A binder at this site must cover exposed nonpolar side chains on a helix and neighboring strands, while also accommodating the polar backbone groups of a strand edge. The target is a Mycobacterium GTP cyclohydrolase 1 type 2 homolog, possibly a single domain of it, and the binder is a nanobody. All structures and effects on binding described here are computed, not measured in a laboratory.

Target sequence: MSVRLADVIEVLDQAYPPRLAESWDSVGLVCGDPADVVDSVTVAVDATAAVVDEVPEGGLLLAHHPLLLRGVDTVAASTPKGALVHRLIRSGRSLFTAHTNADSASPGSPTRWRRRWV

Starting nanobody: QVQLQESGGGLVQAGGSLRLSCAASGTFILLLATGWYRQAPGKERELVASIFLSSLTNYADSVKGRFTISRDNAKNTVYLQMNSLKPEDTAVYYCAVSSTIHFGKENEYDYWGQGTQVTVSS

Co-folded model of the target and the binder:
């Protein structure tokens, strides 16, 4: 049975309701097509280049910290954040953020998340 | 570092029930894939049940309808409710977690607990 990104998003929204996010926050799907098949989910604190490369191709990265919190004027691959977006798209990877809504849903773990990817 | 502590094992008569708990420290258990495995003497460790997030659950055929995996977000704990126990369920039960879950194949788990003994007598 294939799992679609939309199916995983529905589960994530139930676990970490977007309404629990702080008003200034940016949570939810950052990059990826909800209609695509997703083969795995990997959890990490930050969406760094090293973390993205460790995610299996075709996988969803569930990150605690937003990559694009303040937004961007460009996603050109010549910029650091643009390079990460292009890397995700070209490899069939997707990115979802559960930030302050996850803190509110499960307040006991943020410190361990931040050290997980050392 | 993630640490896992299983509890709730013991001796029970066939047909009885037990509830195993897996409490995690050092991470959010609800953000991880959590699996319960068991190993009887002289046998290979086998997956019993797994849960990812709130609703992506899997069960071994031998336990479907009898065992239920669930979680308590407030306590950072995953449970295995075991009903209608049989002597064949006798094993050491282990909790395991992973930062990655794969759909459609067996997961590789990063961290394991020490195990809790379940013994089902006739």
């Amino acid at each position: 049975m294939s799992v679609r990104l939309a199916d995983v998003i529905e589960v994530l929204d139930q676990a970490y309701p977007p309404r629990l996010a702080e008003s200034w926050d940016s949570v939810g799907l950052v990059c990826g097509d909800p209609a695509d098949v997703v083969d795995s989910v990997t959890v990490a604190v930050d969406a760094t280049a090293a973390v993205v490369d460790e995610v299996p191709e075709g996988g969803l990265l569930l990150a605690h910290h937003p990559l694009l919190l303040r937004g961007v004027d460009t996603v050109a691959a010549s910029t650091p954040k643009g390079a990460l977006v292009h890397r995700l798209i070209r490899s069939g990877r997707s990115l979802f953020t559960a930030h302050t809504n996850a803190d509110s849903a499960s307040p006991g773990s943020p410190t361990r998340w931040r050290r997980r990817w050392v | 570092q993630v640490q896992l502590q299983e509890s709730g094992g013991g001796l029970v008569q066939a047909g009885g029930s037990l509830r195993l708990s897996c409490a995690a420290s050092g991470t959010f258990i609800l953000l991880l894939a959590t699996g319960w495995y068991r190993q009887a003497p002289g046998k290979e460790r086998e997956l019993v049940a797994s849960i990812f997030l709130s609703s992506l659950t899997n069960y071994a055929d031998s336990v479907k309808g009898r065992f239920t995996i669930s979680r308590d977000n407030a306590k950072n704990t995953v449970y295995l409710q075991m009903n209608s126990l049989k002597p064949e369920d006798t094993a050491v039960y282990y909790c395991a977690v992973s930062s990655t879950i794969h759909f459609g194949k067996e997961n590789e788990y990063d961290y394991w607990g020490q195990g809790t003994q379940v013994t089902v007598s006739s």

Numbering is sequential along each chain rather than by an antibody scheme. Initially, CDR3 forms backbone hydrogen bonds with target Asp39, Val41 and Val43. CDR2 lies against target Val11, Leu12 and Val41, and CDR1 against Tyr16 and Trp113. Each step modifies the current lead, the best nanobody so far.

## Step 1

L31M with S54I ranks about level with the start and is not kept. Binder Met31 loses the leucine's contact with target Tyr16, while Ile54 gains one with target Gln14 in a shifted pose. Loss and gain may cancel.

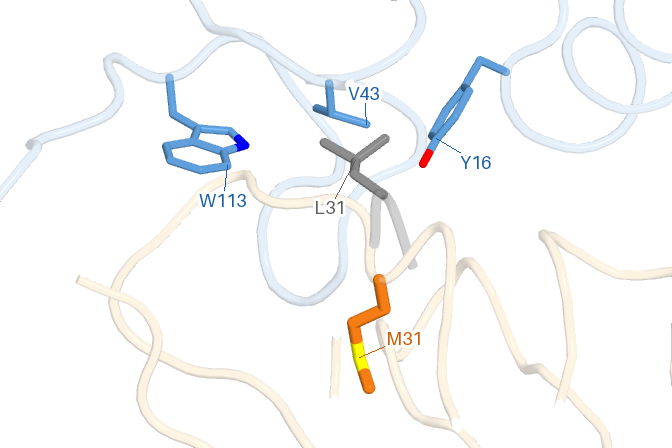
L31M is shown with target Tyr16, Val43 and Trp113 (old side chain gray, new orange, target residues blue). Each close-up shows one of several predicted models, with close polar atoms joined by dashes; the discussion ignores those that don't recur across predictions.

## Step 2

L30T and L31G leave predicted affinity essentially unchanged, so the start remains the current lead. The pose shifts, and binder Thr30 settles against target Tyr16 as Gly31 largely releases it, possibly compensating.

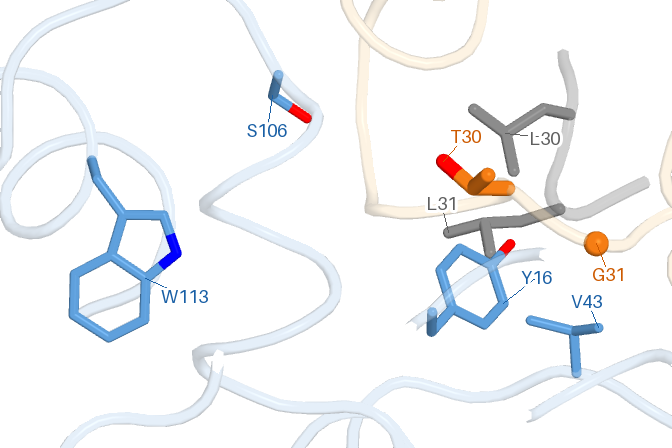
L31G and L30T appear with target Tyr16, Val43 and Trp113.

## Step 3

The variant with A33I and I101V is predicted to bind far better and becomes the current lead. Binder Val101 keeps the backbone hydrogen bond to target Val41 and now also nestles against that residue, whereas Ile33 makes no persistent target contact.

The pose shifts, bringing binder Leu30, Leu32 and Phe52 onto target Trp113, Val41 and Val8, respectively. Hydrogen bonds to target Thr42 and Val43 disappear, as does a contact with Pro56. Better nonpolar packing plausibly outweighs these losses, although neither substitution can be credited alone.

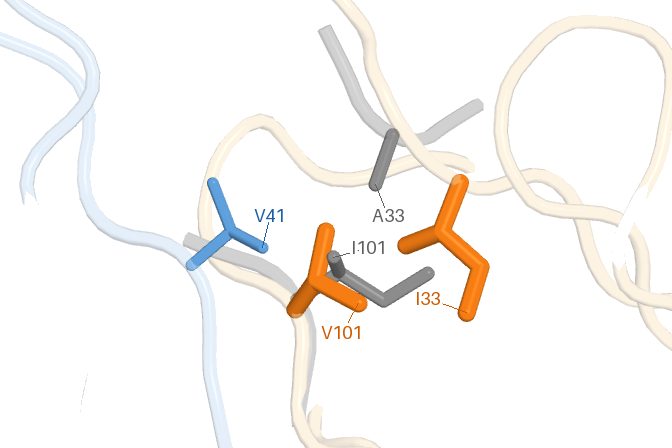
I101V and A33I are shown with target Val41.

## Step 4

F52L and F103H sharply decrease predicted affinity and are discarded. Binder Phe103 occupies a patch lined by target Val3, Val8, Val38 and Val41, but the more polar His103 only grazes target Met1 in a different pose. Binder Leu52 leaves target Val8, Val11 and Val41 for the N-terminus, suggesting that hydrophobic anchoring is lost.

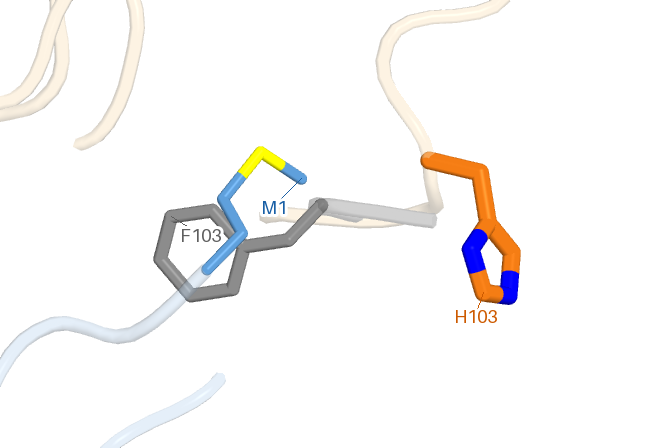
F103H appears near target Met1, with the old binder overlaid on the new pose.

## Step 5

L53D with L56F ranks far lower, and the current lead stands. Binder Asp53 retains little of the leucine's contact with target Val11, while Phe56 exchanges target Asp7 for Val3 as the pose shifts. A carboxylate beside a nonpolar helix face is probably costly, though the bulkier ring may contribute.

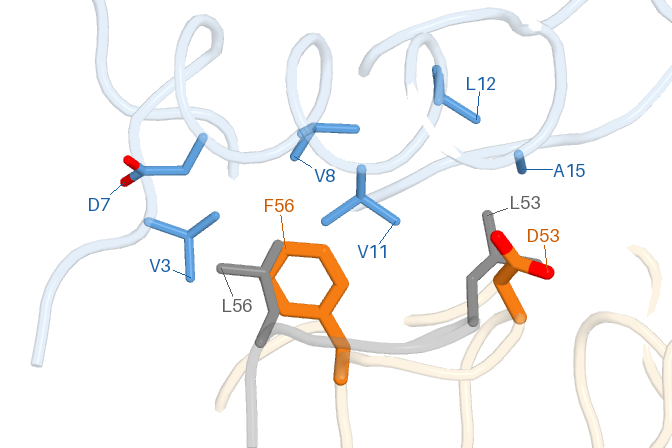
L56F and L53D are drawn with target Val3, Asp7, Val8, Val11 and Ala15.

## Step 6

L30G and L31I make no appreciable difference to predicted binding and are not retained. Binder Gly30 mostly gives up target Trp113, and position 31 has no steady partner before or after. A new contact between binder Leu53 and target Leu12 may help offset the loss.

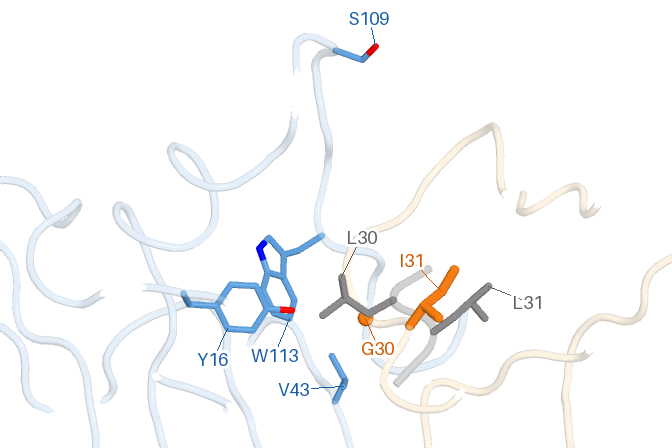
L30G and L31I appear with target Tyr16, Val43 and Trp113.

## Step 7

L32K and L56Y are predicted to destabilize the complex greatly and are dropped. Binder Leu32 sits among target Val41, Val43 and Leu62, a setting likely to disfavor a charge. In a different pose, binder Lys32 instead hydrogen-bonds to the target Trp117 backbone, and Tyr56 to target Asp7 and the Arg4 backbone. These bonds apparently cannot replace the lost packing.

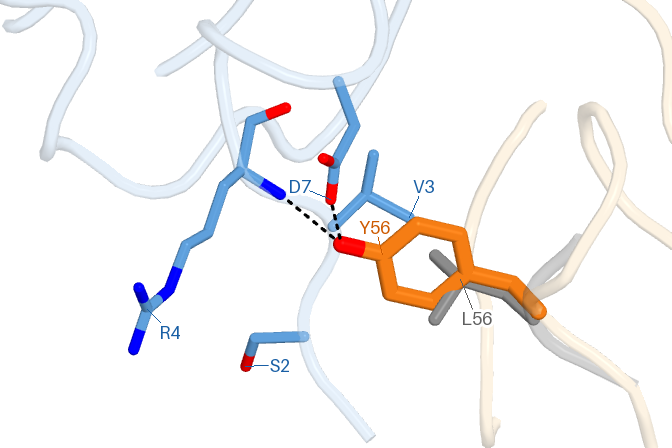
L56Y is shown with target Val3, Arg4 and Asp7, the old binder superposed on the new pose.

## Step 8

With L30G and L53G, the nanobody is predicted to bind far worse, leaving the current lead in place. The leucines that meet target Trp113 and Val11 are gone, and the variant cannot be placed reliably. Since L30G is tolerated in step 6, suspicion falls on L53G or the combined loss.

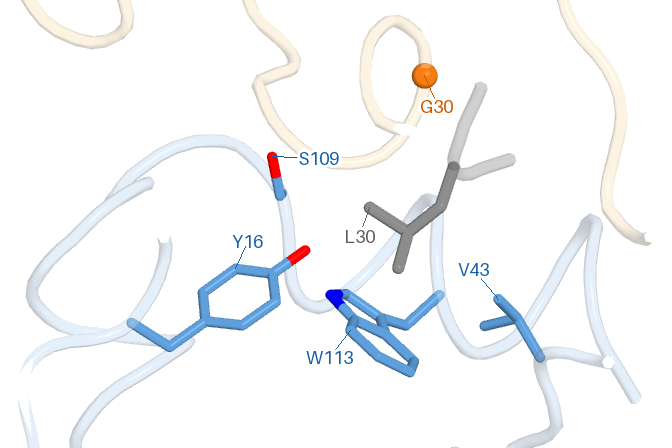
L30G is drawn with target Tyr16, Val43 and Trp113.

## Step 9

F52V with V101L ranks much lower and is set aside. Binder Val52 loses the ring's contacts with target Val8, Val11 and Val41. Binder Leu101 keeps its backbone bond to target Val41 but no longer fits against it in the shifted pose. Both replacements are nonpolar, which suggests that shape matters as well as hydrophobicity.

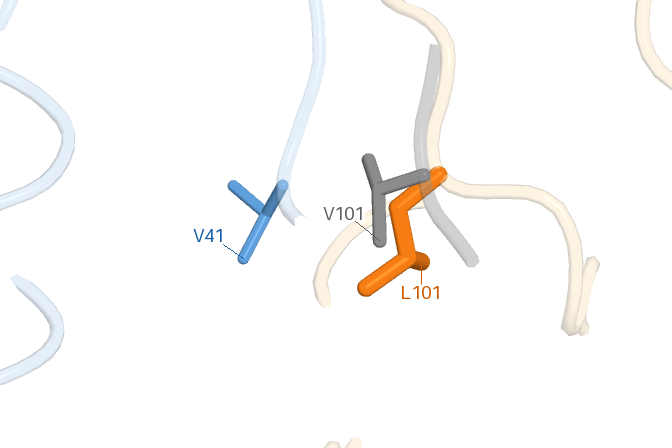
V101L appears beside target Val41.

## Step 10

F28E and F52N cause a large decrease in predicted affinity and are rejected. In the current lead, binder Phe28 rests on target Arg112, and Phe52 on the valine cluster. Asparagine probably suits those valines poorly, but the variant's placement is too uncertain to assign contacts.

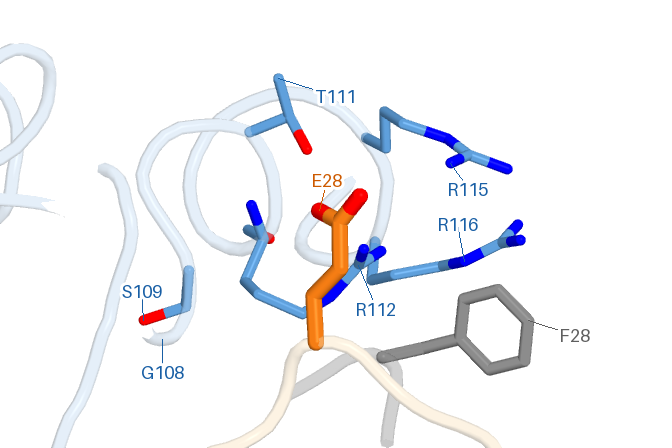
F28E is shown with target Thr111, Arg112 and Arg116, the variant overlaid on the earlier pose.

## Step 11

I29L and L31I increase predicted affinity, and both are carried forward. Binder Leu29 brushes target Thr111 and Arg112, much as isoleucine brushes Arg112, and position 31 still lacks a steady partner. The contacts do not explain the gain.

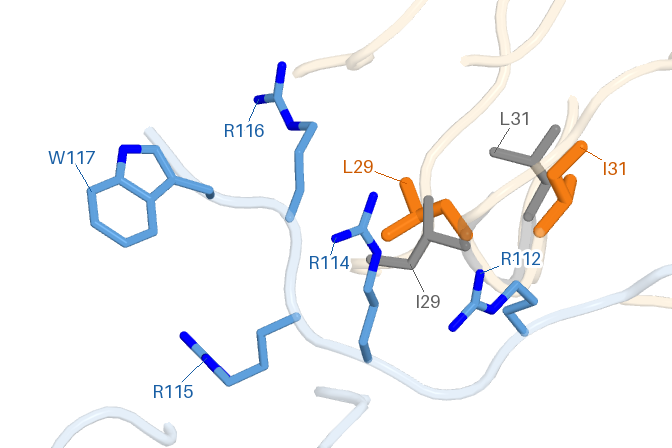
I29L and L31I appear with target Arg112 and Arg114 through Trp117.

## Step 12

L29I, a reversion, and D110E are together predicted to stabilize the complex, giving a new current lead. Binder Ile29 only skims target Arg112, and Glu110 preserves the aspartate's contact and salt bridge with target Arg116. The longer side chain might improve that pairing's geometry, but its effect is not isolated.

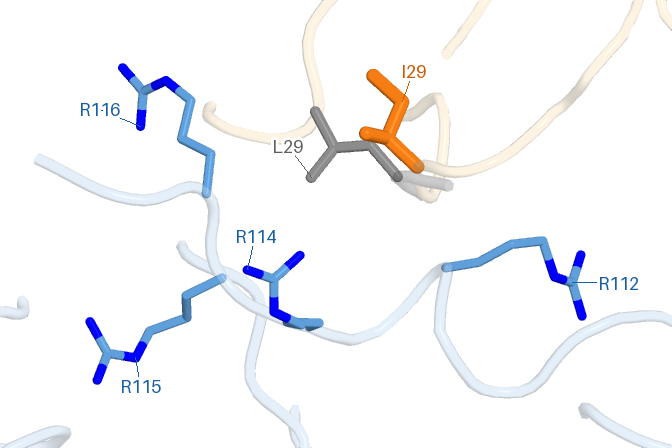
L29I is drawn with target Arg112, Arg114, Arg115 and Arg116.

## Step 13

The F28Y and F103S variant is predicted to bind much worse and is not adopted. No reliable binding geometry emerges. Binder Phe28 lies only loosely against target Thr111 and Arg112, so removing the Phe103 ring from its valine-lined patch is the likelier cause.

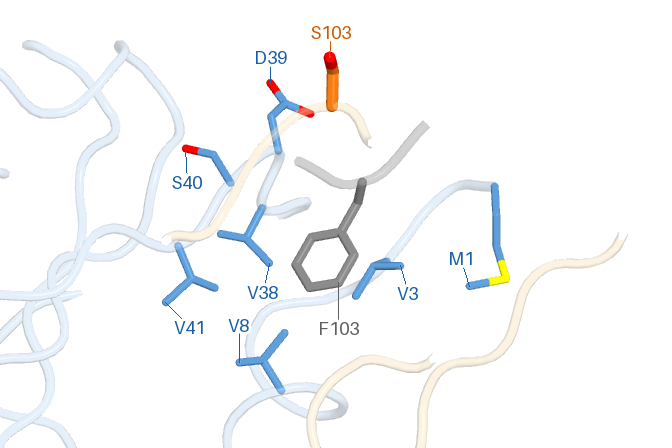
F103S appears with target Val3, Val8 and Val38 through Val41, the variant superposed on the earlier pose.

## Step 14

I29V with L56N ranks far below the current lead, which is retained. Binder Val29 gains contact with target Val43 and a backbone bond to Arg112. However, binder Asn56 abandons target Asp7 and Val8 and scarcely reaches Val11, so uncovering the helix may outweigh those gains.

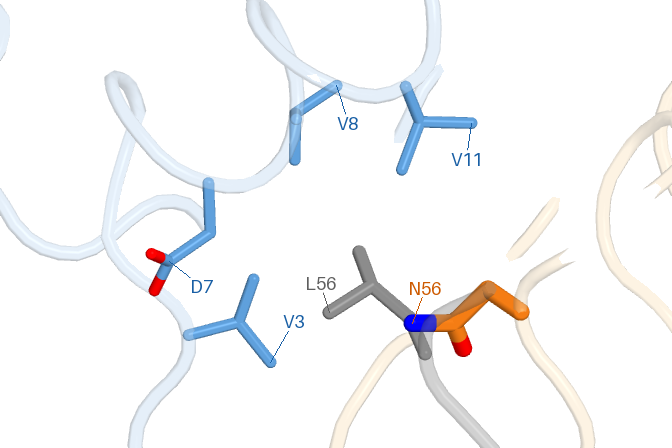
L56N is shown with target Val3, Asp7, Val8 and Val11.

## Step 15

L30I and S55Y are predicted to destabilize the complex severely, and neither is kept. Binder Ile30 still meets target Val43 and Trp113 but loses the backbone bond to Arg112. Binder Tyr55 keeps target Val11 and adds Gln14, while neighboring Leu56 loses target Asp7 and Val8. Either β-branching or added bulk could be disturbing the fit.

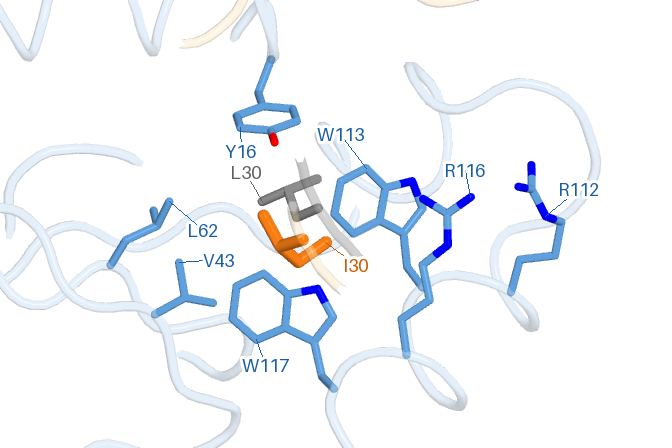
L30I appears with target Val43, Leu62, Arg112 and Trp113.

## Step 16

With L30I and L56T, predicted affinity decreases steeply, and the current lead is unchanged. Binder Ile30 again lacks the bond to target Arg112, and the shorter Thr56 retains only a glancing contact with target Val11. Binder Leu32 and Phe52 also lose target Leu62 and Val41, respectively, suggesting wider loosening.

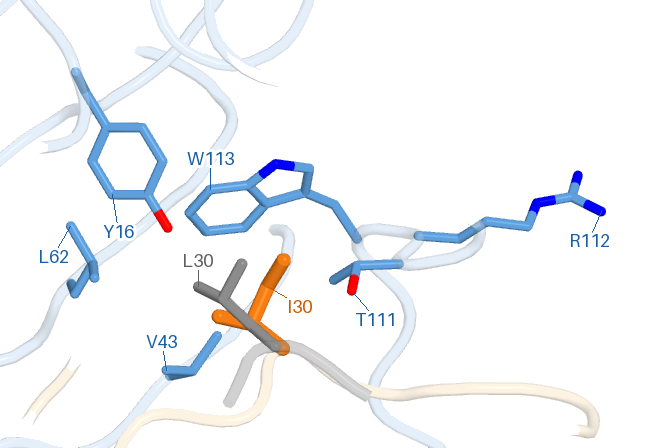
L30I is drawn with target Tyr16, Val43, Arg112 and Trp113.

## The resulting design

The best design overall comes from step 12. It carries L31I, A33I, I101V and D110E, ranks far higher than the start, and has a confidently predicted interface.

Final nanobody: QVQLQESGGGLVQAGGSLRLSCAASGTFILILITGWYRQAPGKERELVASIFLSSLTNYADSVKGRFTISRDNAKNTVYLQMNSLKPEDTAVYYCAVSSTVHFGKENEYEYWGQGTQVTVSS

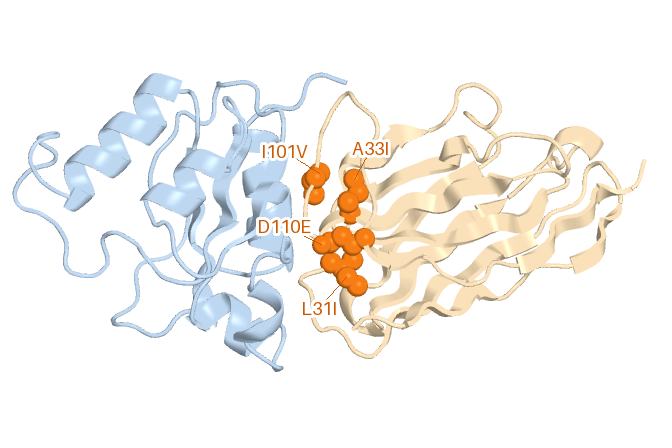
The final complex is shown with the target pale blue, the binder pale orange and side chains that differ from the start as orange spheres.

The predictions favor a closely fitted hydrophobic surface. On the binder, this means Phe52 and Phe103 over the target's valines, Leu53 and Leu56 along the helix bearing target Val11, and Leu32 against target Val41, Val43 and Leu62. Binder Val101, Phe103 and Leu30 add backbone hydrogen bonds to target Val41, Asp39 and Arg112, respectively, and acidic Glu110 pairs with target Arg116.

Binder position 31 tolerates varied side chains, and position 30 can tolerate small ones, although both Ile30 variants fare poorly. The predictions disfavor charged, polar or truncated side chains at the central hydrophobic positions, and no replacement tried at Leu56 ranks well. Because substitutions come in pairs, these preferences are inferences, but they consistently favor preserving nonpolar fit over gaining hydrogen bonds at its expense.